The target is a DUF4258 domain-containing protein from Fibrobacter.

Target sequence: MNIKISEHAKQRMDERGVSEEQVRNFFDSNEPISYWKISDFDNSVILVDTVFDGCKFRLVYNALTDTLITLFPRR

Starting nanobody, numbered sequentially along the chain: QVQLVESGGGMVQPGGSLRLSCAASGFTFSRYDMSWVRRAPGKGPEWVSTISWDGSIINYADSVKGRFTISRDNAKNTLYLQMNSLKPEDTALYYCAALGRPRLFLHWGQGTQVTVSS

Every binding outcome here is computed from predicted structures, and nothing is measured.

## Mutant 1: P102->R

P102, in the binder's CDR3 loop, rests against target D28. Is the P102->R mutant predicted to bind more strongly than the starting design?

Result: No, it is predicted to bind far more weakly. No reliable pose emerges, so its contacts are unknown. Proline's rigid ring may help hold the loop in shape.

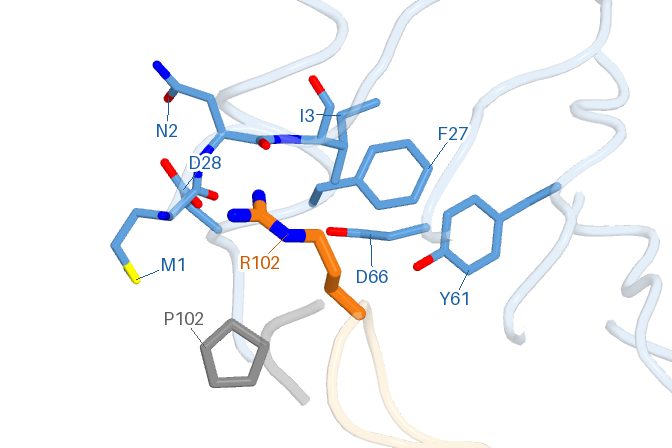
P102->R laid onto the starting pose, with the old side chain gray, the new one orange and target residues, including F27, D28 and D66, blue. In every panel, a dashed line is a polar contact in that particular model; the description keeps to bonds found in a majority of the models.

## Mutant 2: F105->R

F105 in CDR3 makes no consistent contact with the target. Does F105->R make a better predicted binder than the starting design?

Result: Yes, a far better one, and it becomes the current lead. R105 only grazes target D66, while binder R103 loses its salt bridge to that residue. Binder L104 replaces L106 against target I46, and framework W108 gains a hydrogen bond to the backbone of target N43. A positive charge near D66 may suit this spot better than an unpartnered aromatic ring, though so light a contact hardly explains the size of the gain.

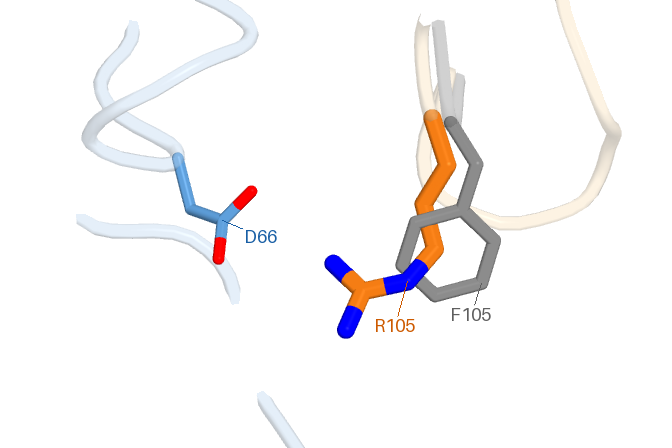
F105->R beside target D66.

## Mutant 3: L106->I

CDR3's L106 sits against target I38 and A63. Is L106->I expected to enhance affinity, reduce it or be neutral?

Result: It is expected to reduce affinity. I106 keeps both partners and adds target S44 and I46, and binder R103 regains its salt bridge. However, binder L99 and L104 lose target I46. Branching closer to the backbone may disturb the neighbours' packing.

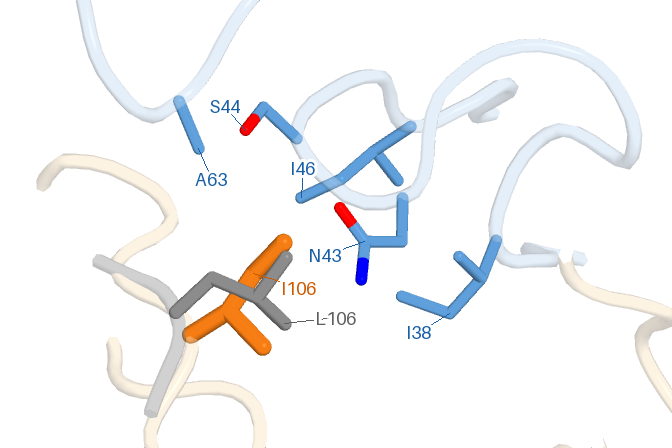
L106->I among target I38, S44, I46 and A63.

## Mutant 4: L106->Y

Tyrosine now replaces the same leucine, which touches target I38 and A63. Compared with the current lead, does L106->Y improve predicted binding?

Result: No, predicted binding declines sharply. Y106 adds target I46 and a hydrogen bond to the target's N43 backbone. Elsewhere, binder D33 loses its hydrogen bond to target W36, binder L104 leaves target I46, and binder W108 leaves target I38. The ring probably fits only at the surrounding interface's expense.

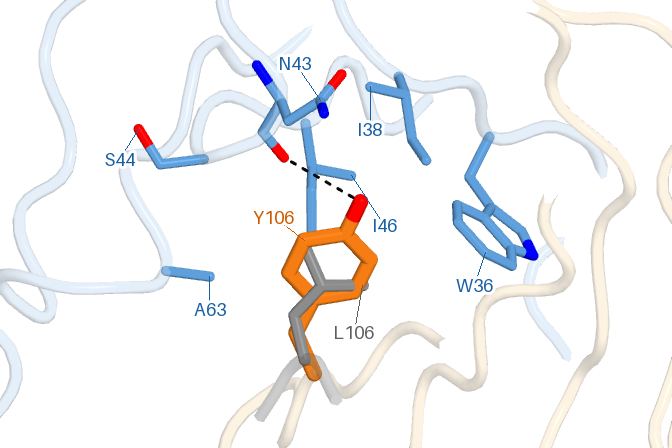
L106->Y near target I38, N43, I46 and A63.

## Mutant 5: L99->I

L99 in CDR3 lies against target W36 and I46. How does L99->I change modelled binding?

Result: It erodes modelled binding severely. I99 keeps the same partners, and binder L106 replaces L104 against target I46, among other small shifts. Leucine's shape may matter, but the contacts don't explain a drop this large.

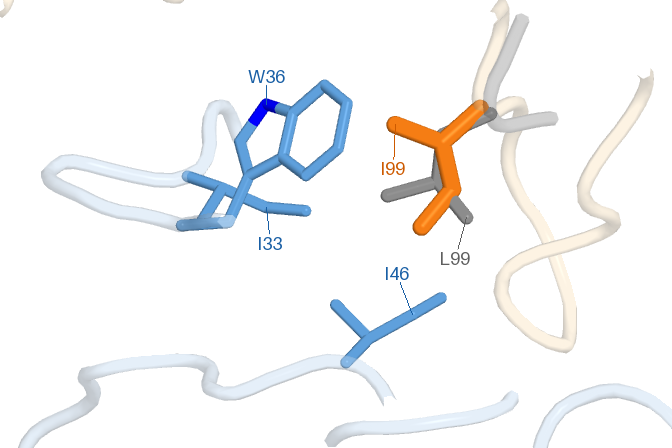
L99->I with target I33, W36 and I46.

## Mutant 6: T50->A

T50 in CDR2 touches target W36 and hydrogen-bonds to its backbone. Is the T50->A mutant predicted to bind more strongly than the current lead?

Result: No, it is predicted to bind more weakly. Alanine still touches W36 but has no hydroxyl, and the missing hydrogen bond is the likely cost.

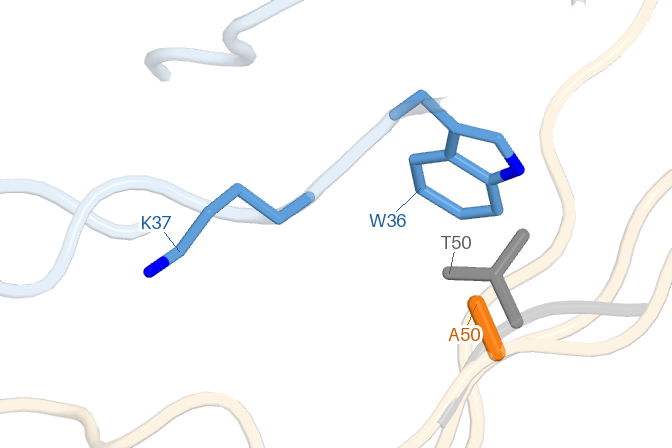
T50->A beside target W36 and K37.

## Mutant 7: L99->K

This swap puts lysine where binder L99 meets target W36 and I46. Does L99->K make a better predicted binder than the current lead?

Result: No, a far poorer one, with no dependable bound structure. A charge is probably hard to accommodate against these hydrophobic side chains.

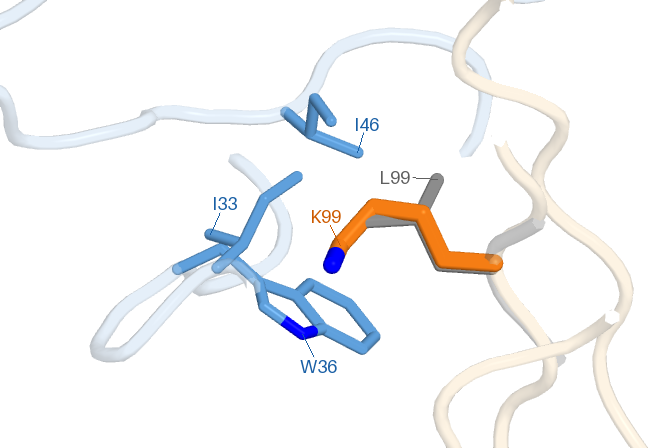
L99->K near target I33, W36 and I46.

## Mutant 8: L104->W

CDR3's L104 contacts target F27, I46 and Y61. Is L104->W predicted to be affinity-enhancing, affinity-reducing or neutral?

Result: Affinity-enhancing in the prediction, so the current lead now carries both R105 and W104. The tryptophan keeps target F27 and Y61, reaches M1, F26, I33 and V48, and hydrogen-bonds to F27's backbone. Binder L106 takes over target I46, while binder R101, P102 and R103 give up contacts with target F26, D28 and M1, respectively. The broad indole likely fills this hydrophobic pocket more fully, with its NH anchoring the ring.

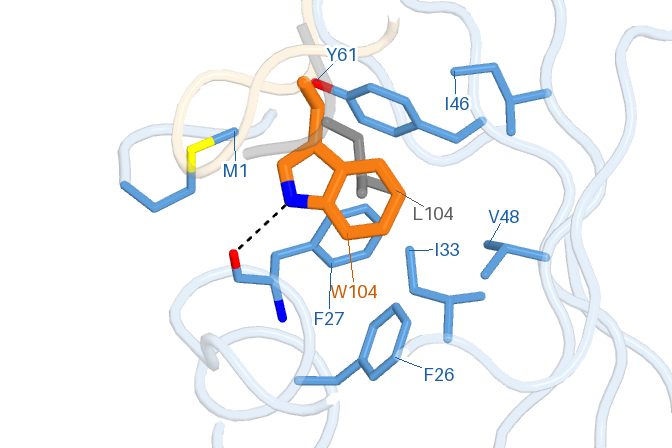
L104->W among target M1, F26, F27, I33, V48 and Y61.

## Mutant 9: L106->F

In the current lead, L106 touches target I38, S44, I46 and A63. Does L106->F improve computed binding?

Result: No, computed binding declines steeply. F106 retains only target I46 and A63. As with tyrosine, a rigid ring seems a poor match for this space.

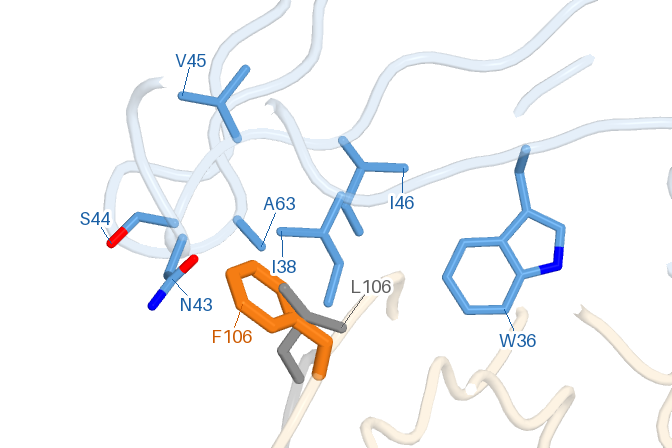
L106->F with target I38, S44, I46 and A63.

## Mutant 10: T50->Y

Binder T50 holds target W36 through packing and a hydrogen bond to its backbone. What does T50->Y do to predicted binding?

Result: It erodes predicted binding greatly. Y50 still touches W36 but bonds to the backbone of target I33 instead, and binder R101 loses its hydrogen bond to target S29. Together with alanine, this suggests that the hydroxyl needs threonine's short reach.

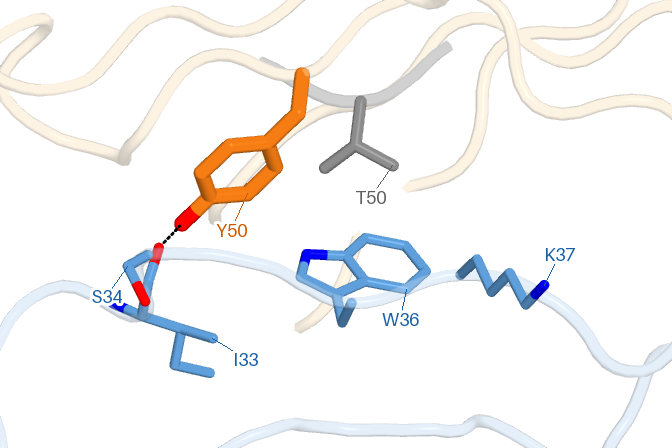
T50->Y near target I33, S34 and W36.

## Mutant 11: N59->L

N59 in CDR2 hydrogen-bonds to the backbone of target S34 and leans on target Y35. Is the N59->L mutant predicted to bind more strongly than the current lead?

Result: No, weaker binding is predicted. Leucine keeps the Y35 contact, but its side chain cannot hydrogen-bond, which probably accounts for the decline. Framework P45 and W47 also lose touch with target D40 and Y35, respectively.

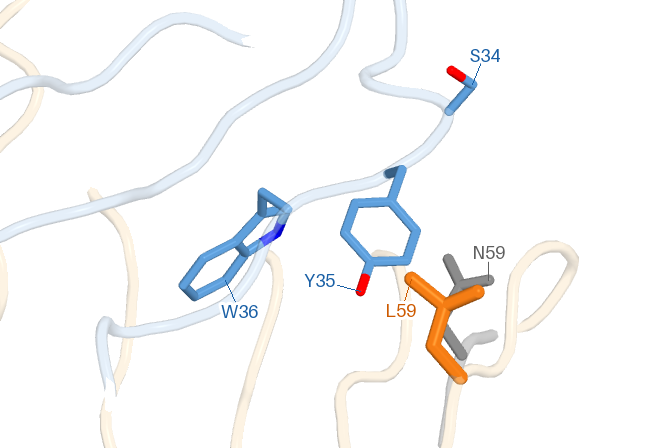
N59->L beside target S34, Y35 and W36.

## Mutant 12: L106->V

Valine shortens binder L106, which reaches target I38, S44, I46 and A63. Does L106->V make a better predicted binder than the current lead?

Result: No, a poorer one. V106 touches only target S44, losing the hydrophobic partners. With smaller, larger and differently branched replacements all falling short, this patch appears to select for leucine's shape.

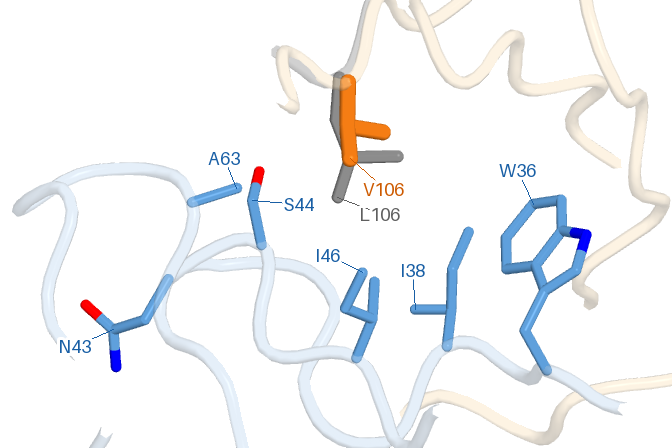
L106->V among target I38, S44, I46 and A63.

## Mutant 13: W104->K

Binder W104 nestles among target M1, F26, F27, I33, V48 and Y61, bonding to F27's backbone. Is W104->K expected to enhance affinity, reduce it or be neutral?

Result: It is expected to reduce affinity drastically, and the binder cannot be placed with confidence. Lysine likely brings a costly charge into the pocket while giving up the ring's broad surface.

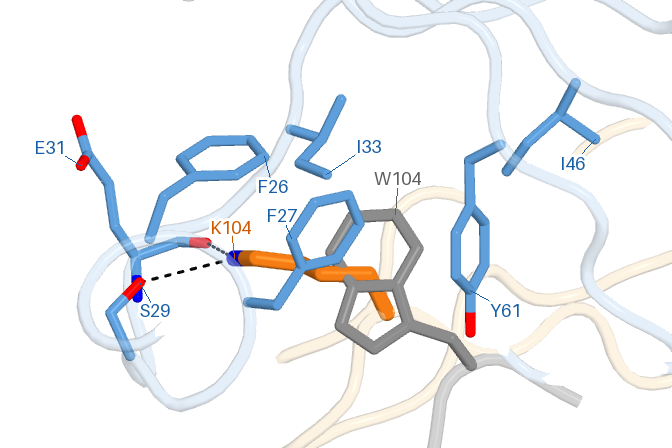
W104->K near target F26, F27, I33 and Y61.

## Mutant 14: W104->I

Isoleucine now replaces binder W104 in that pocket around target F26, F27 and Y61. Compared with the current lead, does W104->I improve modelled binding?

Result: No, modelled binding falls a long way. I104 touches target F27, I46 and Y61, as leucine did, and the hydrogen bond disappears. Its CDR3 neighbours recover their earlier contacts without making up the loss. Hydrophobicity alone seems insufficient to replace tryptophan.

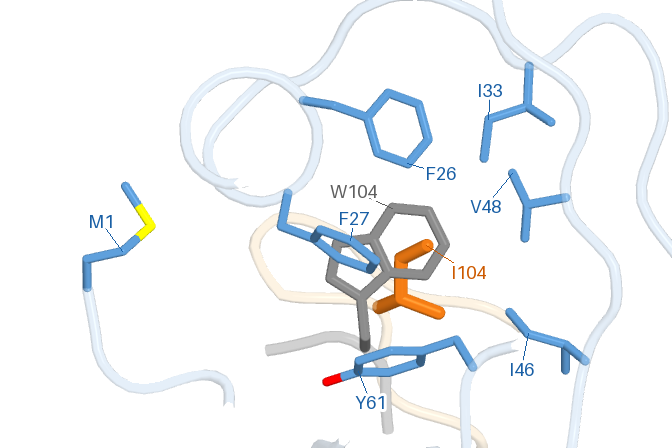
W104->I with target F26, F27, I46 and Y61.

## Mutant 15: R101->K

CDR3's R101 hydrogen-bonds to the target backbone at S29 and E31 and touches target N30 and I33. How does R101->K change predicted binding?

Result: It leaves predicted binding about as is, and the current lead keeps arginine. Lysine loses N30 but preserves the hydrogen bonds and the I33 contact, suggesting that either long, positive donor can serve.

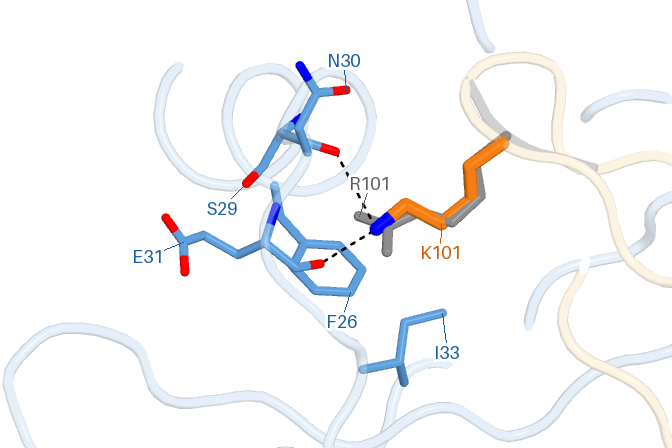
R101->K beside target S29, N30, E31 and I33.

## Mutant 16: I57->E

I57 in CDR2 rests on target P32 and S34. Is the I57->E mutant predicted to bind more strongly than the current lead?

Result: No, it appears comparable, and the swap is not kept. E57 touches target I33 and S34. Binder W53 gains contacts with target N30 and P32, while framework P45 loses target D40 and N43. These shifts may cancel, or the position may be exposed enough to tolerate a charge.

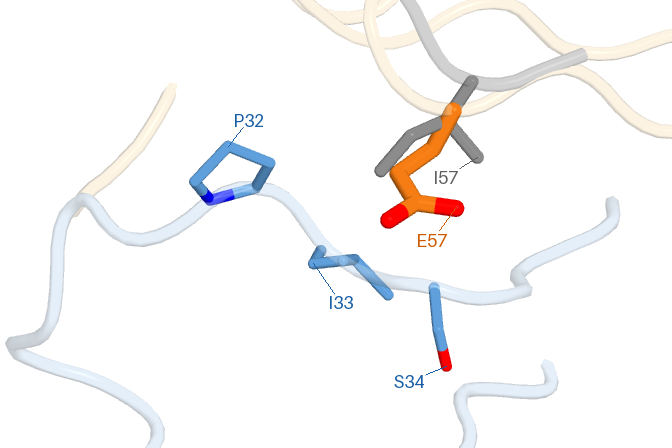
I57->E near target P32, I33 and S34.

## What this target wants

The best design combines F105->R and L104->W. It is predicted to bind far better than the start, with a confidently modelled interface.

Final sequence: QVQLVESGGGMVQPGGSLRLSCAASGFTFSRYDMSWVRRAPGKGPEWVSTISWDGSIINYADSVKGRFTISRDNAKNTLYLQMNSLKPEDTALYYCAALGRPRWRLHWGQGTQVTVSS

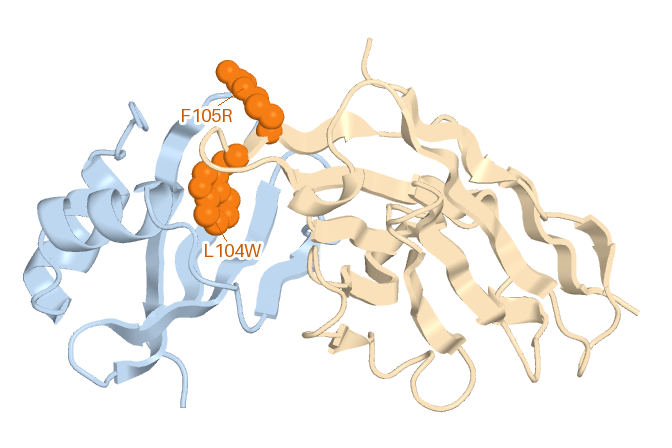
The final complex, with the target pale blue, the binder pale orange and the changed side chains, W104 and R105, as orange spheres.

The predictions favor a CDR3 with closely fitted hydrophobic side chains: tryptophan at 104 for the pocket around target F27 and Y61, leucine at 99 against target W36 and I46, and leucine at 106 against target I38, I46 and A63. They also favor arginine at 105, which forms a salt bridge with target D66 in the final model, and arginine or lysine at 101 to bond with the target backbone.

In CDR2, they favor the short polar side chains of T50 and N59, which bond to the target backbone at W36 and S34, while position 57 accepts isoleucine or glutamate. Binder D33 and S35 also contact target W36, and framework V37, P45, W47 and W108 line the target between Y35 and N43, though no swap tests these positions.

The predictions argue against lysine at binder positions 99 or 104, isoleucine at 99, 104 or 106, valine or aromatic rings at 106, and arginine in place of P102. They also disfavor removing or redirecting the hydrogen bonds of T50 and N59.